# Mutating a nanobody against a DUF2218 domain-containing protein

The target was a DUF2218 domain-containing protein from Gammaproteobacteria.

Target sequence: MIATTTVKTATPSKYINRLCKHFAHKVTVQYDDNQGEVIFNVGKGLIAKMADGLIMTAEADTQENLATVIEIMDRHFVRVAWQEELTLSWTKPSV

Starting nanobody, numbered sequentially rather than by an antibody scheme: AVQLQASGGGFVQPGGSLRLSCAASGFDVDLNNMGWFRQAPGKEREFVSYIRLSGGGTYYADSVKGRFTISRDNSKNTVYLQMNSLRAEDTATYYCAKAKGFTYDRSVSGMAYWGQGTQVTVSS

Here is the predicted structure of the unmutated complex.
């Protein structure tokens, strides 16, 4: 089960690094300037550079676990990007 | 672009029923938190009901518990407010909203996007 959100930003690598550094203190993370993968107990989060910013992906086996990954990713991203006053809108990927 | 379209308001006698609809675009209603609010003339906008993303719960203001039910239809990407046993004090403009995030703030300050209002008038 997958959900995504996109963020327009001129500095996608800055936020990839901030978010992944934050998670690296607590869980298994692999990342570089272009993408990151964060492994949670209940699923995983992805953050990747794209044309006009970045995309975040939440993945889990159940709707309840997916909701948990979404909440974790949303809450922590908004915190590391607080100065931009972002609100994220989560969608299912197109077919 | 996030858009919310509230509809279904109207004139109704006390004790009557209405169902409000909030059609959403730019996000999926089952993956985000949403709420219904209302504002009577001369009063501040107040919380009515709230629904969390799928796997979460629903919440109601004390004044509407047992009379109003919030729900969603994921296939239509729409949130509903079923209003039963309507009273004169339920007369207001009703607004749907998408929450800023996944905090416990169900107040007006916790909402990021608002729909246009739909008028509910309970009279006579």
């Amino acid at each position: 089960m997958i959900a995504t959100t996109t963020v327009k930003t001129a500095t996608p690598s800055k936020y990839i690094n901030r978010l992944c550094k934050h998670f690296a203190h607590k869980v298994t993370v692999q990342y570089d300037d272009n993408q990151g993968e964060v492994i949670f107990n209940v699923g995983k989060g992805l953050i990747a550079k794209m044309a006009d910013g970045l995309i975040m992906t939440a993945e889990a086996d159940t709707q309840e676990n997916l909701a948990t990954v979404i909440e974790i990713m949303d809450r922590h991203f908004v915190r590391v990007a607080w100065q931009e006053e972002l609100t994220l809108s989560w969608t299912k990927p197109s077919v | 672009a996030v858009q919310l379209q509230a509809s279904g308001g109207g004139f109704v006698q006390p004790g009557g029923s209405l169902r409000l609809s909030c059609a959403a675009s730019g996000f999926d209603v089952d993956l985000n938190n949403m709420g219904w609010f209302r504002q009577a003339p001369g009063k501040e906008r107040e919380f009515v009901s709230y629904i969390r993303l799928s796997g979460g719960g629903t919440y109601y203001a004390d004044s509407v518990k047992g009379r109003f039910t919030i729900s969603r239809d994921n296939s239509k990407n729409t949130v509903y407010l079923q209003m039963n046993s309507l009273r004169a004090e339920d007369t207001a403009t009703y607004y749907c909203a998408k929450a800023k995030g996944f905090t416990y703030d169900r107040s007006v300050s916790g909402m990021a996007y608002w729909g246009q209002g739909t008028q509910v008038t309970v009279s006579s």

Every structure and binding outcome described here was predicted by a computer model, and none was measured.

## Phenylalanine 102 to tyrosine

Mutating phenylalanine 102 to tyrosine, in the nanobody's CDR3 loop, reduced predicted binding. Phe102 had rested against the target's Ile70, Glu71, Asp74 and Trp90, and its backbone had formed a hydrogen bond with target Arg75. Tyr102 held no stable contact. Tyrosine adds only a hydroxyl to the ring, so the site probably could not accommodate the longer, polar-tipped aromatic group. The starting nanobody remained the template, the best design so far and the parent of the next mutant.

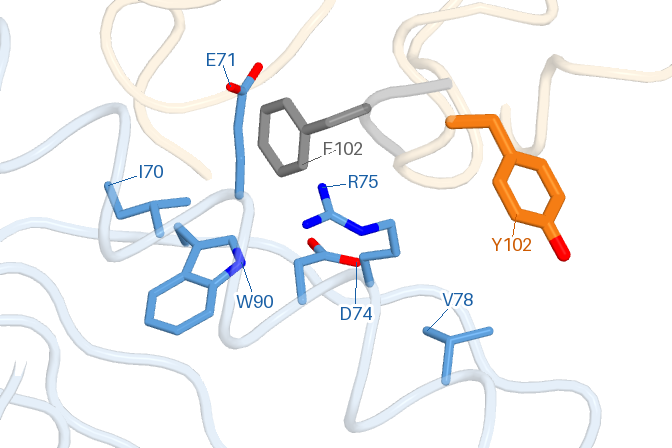
Phenylalanine 102 to tyrosine, with the old side chain in gray, the new one in orange and target residues, including Ile70, Glu71, Asp74, Arg75 and Trp90, in blue. Each close-up shows one of several predicted models, with close polar atoms joined by dashes; only those that persist from model to model count as bonds in the text.

## Valine 29 to phenylalanine

Predicted affinity decreased sharply when CDR1 was mutated from valine 29 to phenylalanine. Val29 had no consistent contact with the target, yet the mutant could not be placed reliably, so lost contacts did not explain the result. One possibility is that the bulky ring disturbed the loop and displaced neighbours that did touch the target. The template kept its valine.

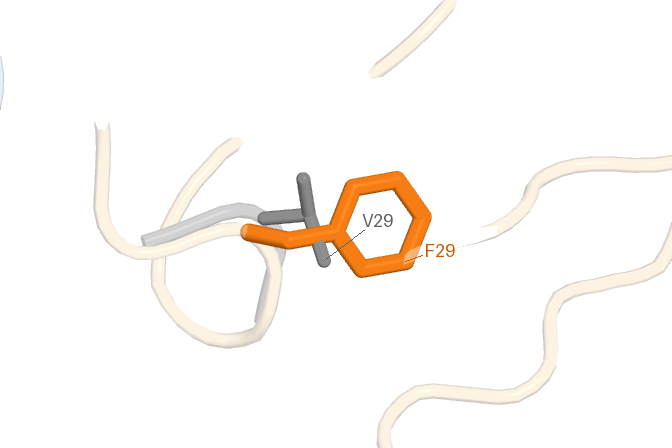
Valine 29 to phenylalanine, with no target residue near enough to be shown.

## Phenylalanine 27 to threonine and lysine 98 to threonine

Phenylalanine 27 to threonine in CDR1, combined with lysine 98 to threonine in CDR3, was predicted to be very damaging. Both original residues had leaned on target Ser89, and Lys98 had also donated a hydrogen bond to the backbone of target Leu88. The mutant had no dependable binding mode and was discarded. Threonine may have been too short to replace either the ring or the long lysine chain, although the two effects could not be separated.

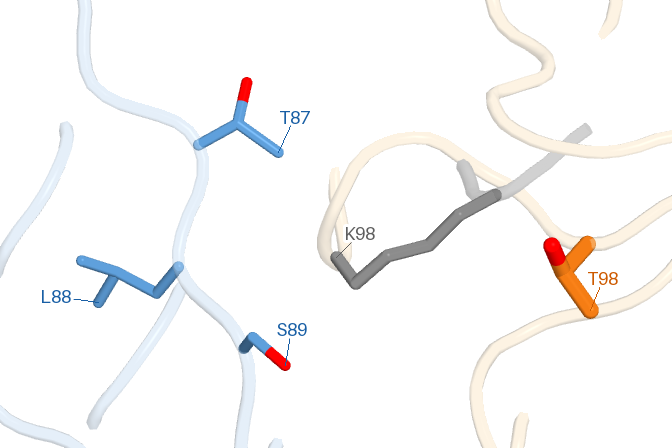
Lysine 98 to threonine beside target Thr87, Leu88 and Ser89.

## Serine 54 to asparagine

In CDR2, serine 54 to asparagine was predicted to be harmful. Ser54 had sat against target Gln63 and hydrogen-bonded to it through the main chain, whereas the mutant's position on the target was uncertain. A main-chain bond needs no particular side chain, so asparagine's larger polar group may simply have fitted poorly beside the target helix. The template stayed as it was.

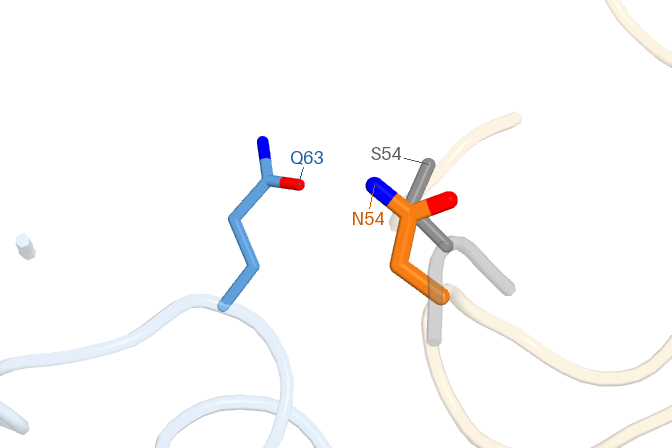
Serine 54 to asparagine next to target Gln63.

## Aspartate 30 to serine and arginine 52 to threonine

Predicted binding was greatly reduced in the mutant carrying aspartate 30 to serine in CDR1 and arginine 52 to threonine in CDR2. In the template, Asp30 formed a salt bridge with target Lys92, and Arg52 formed one with target Glu71. Short, neutral side chains cannot preserve such charge pairs, and no convincing complex emerged. Either loss, or both together, could have been responsible. Neither mutation was kept.

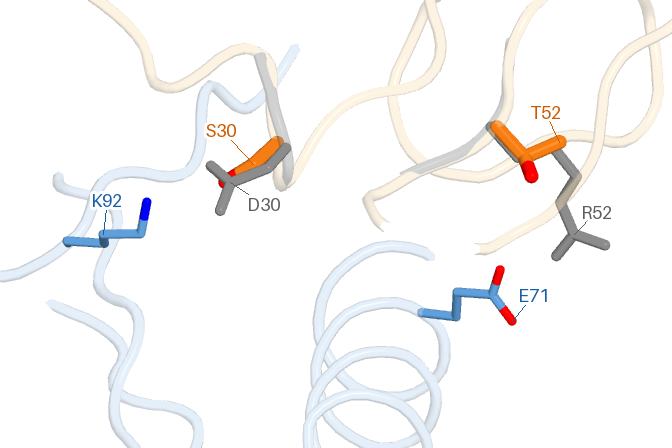
Aspartate 30 to serine and arginine 52 to threonine, overlaid on the template's pose, with target Glu71 and Lys92.

## Arginine 52 to glycine and serine 54 to glycine

Changing arginine 52 to glycine and serine 54 to glycine caused a large decrease in predicted affinity. These CDR2 residues had supplied the salt bridge to target Glu71 and the contact with target Gln63, and without them the model found no trustworthy pose. Glycine removes the side chain and also frees the backbone, so a looser loop may have added to the cost. The mutant was set aside.

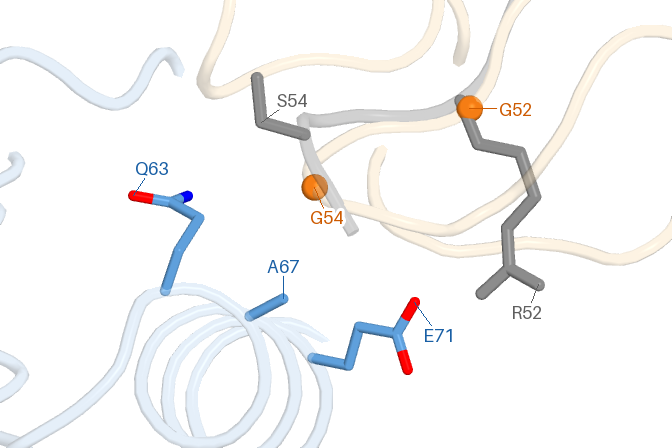
Arginine 52 to glycine and serine 54 to glycine, superimposed on the template's pose near target Gln63, Ala67 and Glu71.

## Phenylalanine 102 to asparagine

Mutating phenylalanine 102 to asparagine in CDR3 improved predicted binding. Asn102 gave up the contacts with target Glu71, Arg75 and Trp90 but stayed against target Ile70 and Asp74, and it hydrogen-bonded to Asp74 through both backbone and side chain. A compact amide can donate a hydrogen bond to a carboxylate, which may have suited this spot better than either aromatic ring.

The interface also shifted elsewhere. Nanobody Lys100 gained a backbone-to-backbone hydrogen bond with target Leu88, and nanobody Asn32 settled against target Ser89. Meanwhile, nanobody Phe27 and Asp28 eased away from target Ser89 and Thr91, respectively. Some of the benefit may therefore have come from a slightly different seating of the loops. This mutant became the template.

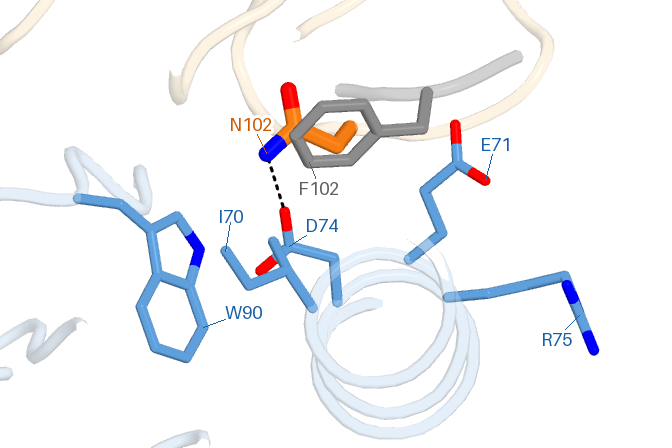
Phenylalanine 102 to asparagine among target Ile70, Glu71, Asp74, Arg75 and Trp90.

## Leucine 31 to arginine and asparagine 102 to aspartate

Together, leucine 31 to arginine in CDR1 and asparagine 102 to aspartate in CDR3 were predicted to be severely harmful. Leu31 had nestled against target Trp90, Thr91 and Lys92, while Asn102 had bonded to target Asp74. The mutant could not be positioned with confidence. Each mutation brought like charges together, arginine near the target's lysine and aspartate near its aspartate, making repulsion a plausible cause at either site. The template was retained.

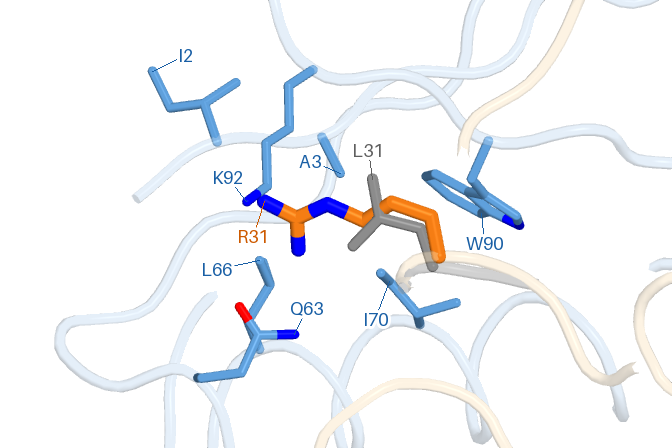
Leucine 31 to arginine, laid over the template's pose, with target residues including Leu66, Ile70, Trp90 and Lys92.

## Arginine 52 to threonine and leucine 53 to isoleucine

Predicted binding was essentially unchanged by arginine 52 to threonine with leucine 53 to isoleucine, both in CDR2. Thr52 only grazed target Glu71, losing the salt bridge, while Ile53 covered target Ala67, Ile70 and Glu71 just as leucine had. Nanobody Ser54 stopped packing against target Gln63 and gained a hydrogen bond to Glu71, which may have compensated. The salt bridge was thus dispensable in this setting, but with no clear gain the template kept Arg52 and Leu53.

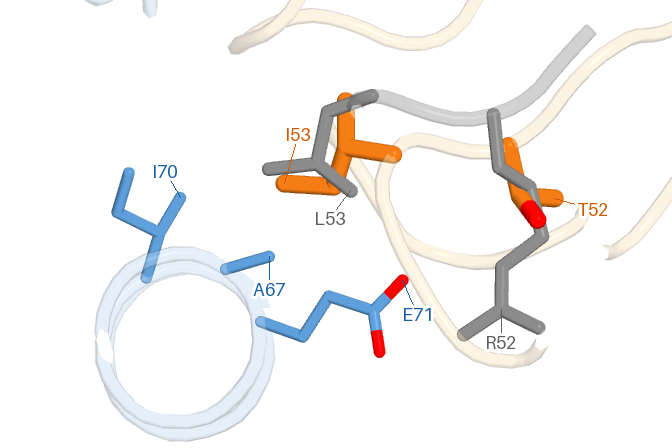
Arginine 52 to threonine and leucine 53 to isoleucine facing target Ala67, Ile70 and Glu71.

## Glycine 26 to leucine and leucine 31 to histidine

The CDR1 mutations glycine 26 to leucine and leucine 31 to histidine decreased predicted affinity steeply. Gly26 had merely brushed target Thr91, whereas Leu31 had lain along target Trp90, Thr91 and Lys92. No reliable complex was obtained, and the mutant was dropped. The more polar histidine may have matched that surface poorly, or the loop may have needed glycine's flexibility.

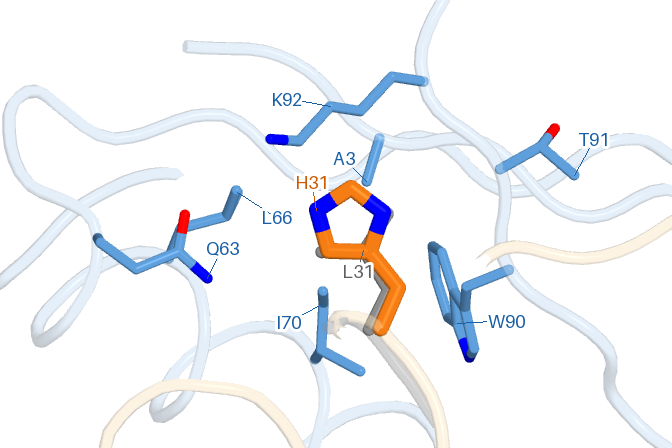
Leucine 31 to histidine, placed on the template's pose, with target residues including Ile70, Trp90, Thr91 and Lys92.

## Arginine 52 to lysine and asparagine 102 to phenylalanine

Pairing arginine 52 to lysine with the reversion of asparagine 102 to phenylalanine was predicted to be damaging. Despite its positive charge, Lys52 did not maintain the salt bridge to target Glu71. Phe102 recovered its broad packing but lost the hydrogen bonds to target Asp74.

The earlier shifts also reversed: nanobody Phe27 and Asp28 regained their packing, Asn32 left target Ser89, and Lys100 lost its bond to target Leu88. This supported the idea that position 102 influenced how the loops sat, though the lysine may have shared in the cost. The template did not change.

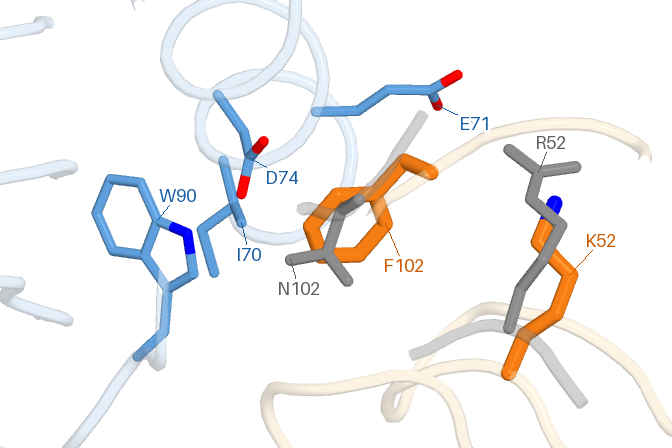
Arginine 52 to lysine and asparagine 102 to phenylalanine with target Ile70, Glu71, Asp74 and Trp90.

## Asparagine 32 to tyrosine and arginine 52 to glycine

With asparagine 32 to tyrosine in CDR1 and arginine 52 to glycine in CDR2, predicted binding was strongly reduced. Asn32 had fitted against target Ser89 and Trp90 and hydrogen-bonded to the latter's backbone, while Arg52 had paired with target Glu71. The mutant lacked a well-defined pose and was rejected. Crowding by the tyrosine ring, loss of the arginine, or both might have accounted for this.

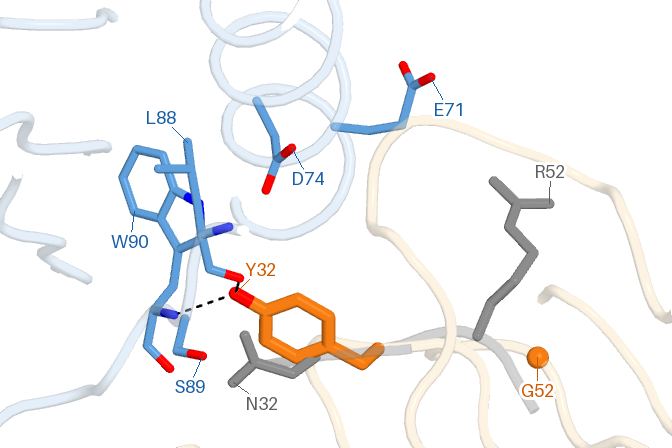
Asparagine 32 to tyrosine and arginine 52 to glycine near target Glu71, Asp74, Leu88, Ser89 and Trp90.

## Phenylalanine 27 to leucine and aspartate 30 to glutamate

Phenylalanine 27 to leucine and aspartate 30 to glutamate, both in CDR1, decreased predicted affinity. Leu27 pressed against target Ser89, which Phe27 had only skimmed in this template. Glu30 preserved the salt bridge to target Lys92 and added packing and a hydrogen bond with target Gln63, and nanobody Asp28 regained its contact with target Thr91. The contacts did not explain the decrease, a reminder that adding interactions need not improve a design. The mutations were not carried forward.

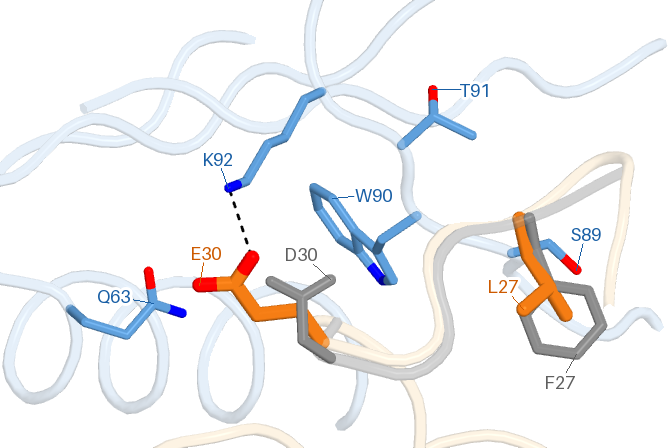
Phenylalanine 27 to leucine and aspartate 30 to glutamate alongside target Gln63, Ser89, Trp90, Thr91 and Lys92.

## Serine 54 to valine and tyrosine 104 to asparagine

Serine 54 to valine in CDR2, together with tyrosine 104 to asparagine in CDR3, was predicted to be advantageous. Val54 stayed against target Gln63 but lacked serine's backbone hydrogen bond. Tyr104 had hydrogen-bonded to target Arg75, whereas Asn104 made no lasting contact.

Lost bonds offered no obvious reason for a gain. Compact, nonpolar valine may have fitted the helix surface better than serine or asparagine, or removing the tyrosine ring may have relaxed CDR3. Neither mutation was tested alone, and both entered the new template.

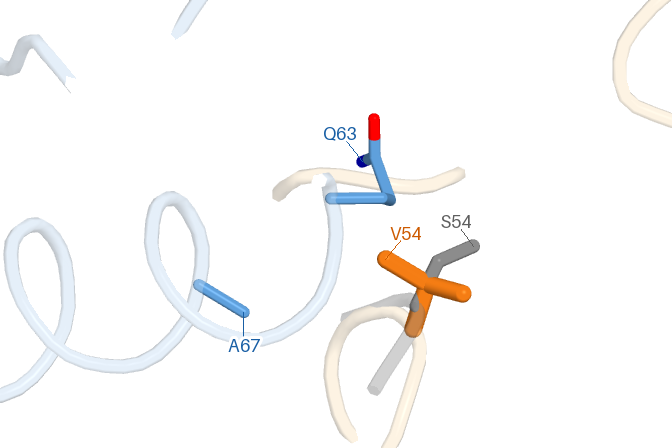
Serine 54 to valine beside target Gln63 and Ala67.

## Asparagine 32 to tyrosine

On its own, asparagine 32 to tyrosine was predicted to be highly damaging. Asn32 had still provided close packing with target Ser89 and Trp90 and a hydrogen bond to the Trp90 backbone. With tyrosine there, the model again failed to settle on a credible complex. The mutation was therefore enough to cause a large predicted loss even with nanobody Arg52 intact, probably because a ring could not fit where the small amide met the target's main chain. Asn32 was kept.

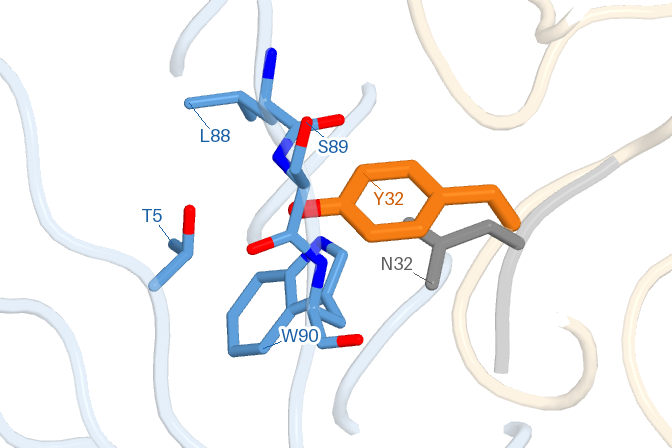
Asparagine 32 to tyrosine, overlaid on the template's pose, with target Thr5, Leu88, Ser89 and Trp90.

## Lysine 98 to arginine

Mutating lysine 98 to arginine in CDR3 greatly reduced predicted binding. Arg98 preserved the hydrogen bond to the target's Leu88 backbone and the packing with its Ser89, and even added a hydrogen bond to that serine. Nearby, however, nanobody Asn32 lost its packing with target Ser89 and Trp90, and nanobody Lys100 lost its backbone bond to target Leu88. The broader guanidinium group may have held its own contacts while pushing its neighbours out of place. The template retained lysine.

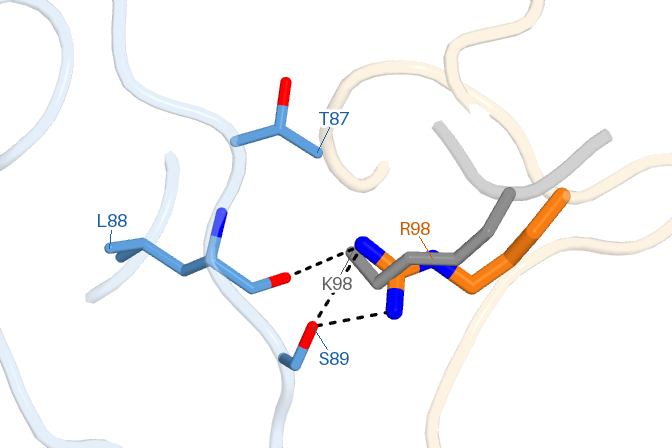
Lysine 98 to arginine next to target Thr87, Leu88 and Ser89.

## The resulting design

The best design carried phenylalanine 102 to asparagine, serine 54 to valine and tyrosine 104 to asparagine. Its predicted binding was greatly improved over the starting nanobody's, and its interface was modelled with moderate confidence.

Final sequence: AVQLQASGGGFVQPGGSLRLSCAASGFDVDLNNMGWFRQAPGKEREFVSYIRLVGGGTYYADSVKGRFTISRDNSKNTVYLQMNSLRAEDTATYYCAKAKGNTNDRSVSGMAYWGQGTQVTVSS

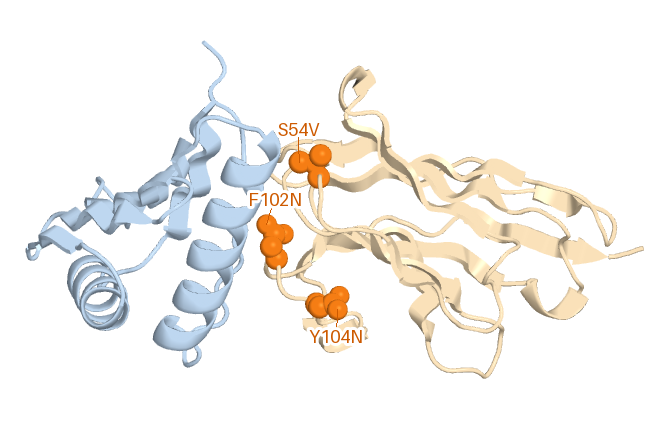
The whole final complex, with the target in pale blue, the nanobody in pale orange and the mutated side chains Val54, Asn102 and Asn104 as orange spheres.

## What this target wants from a binder

The predictions favored a close fit along the target loop from Glu85 to Lys92, much of it through hydrogen bonds to the target's backbone from nanobody Asp28, Asn32, Lys98 and Lys100. Position 32 suited a small amide, and position 98 preferred lysine to the equally charged arginine. Nanobody Leu31 supplied nonpolar packing against target Ile70 and Trp90, while Phe27, Ala112 and Tyr113 of the nanobody lined the target loop. Salt bridges closed both ends, from nanobody Asp30 to target Lys92 and from nanobody Lys100 to target Glu85.

On the target's helical surface, the model favored a small, neutral hydrogen-bond donor at nanobody position 102, facing target Asp74, and an aliphatic residue at 53, over target Ala67 and Ile70. Nanobody Val54 and Asn104 were favored as a pair. Nanobody Arg52 complemented target Glu71, although threonine was predicted to be tolerated there alongside isoleucine at 53.

The predictions argued against phenylalanine at nanobody position 29, tyrosine at 32, asparagine at 54, arginine at 98 and aromatic rings at 102. Less certainly, since the evidence came from double mutants, they also disfavored polar or charged replacements for Leu31, added glycines in CDR2, and a negative charge facing target Asp74.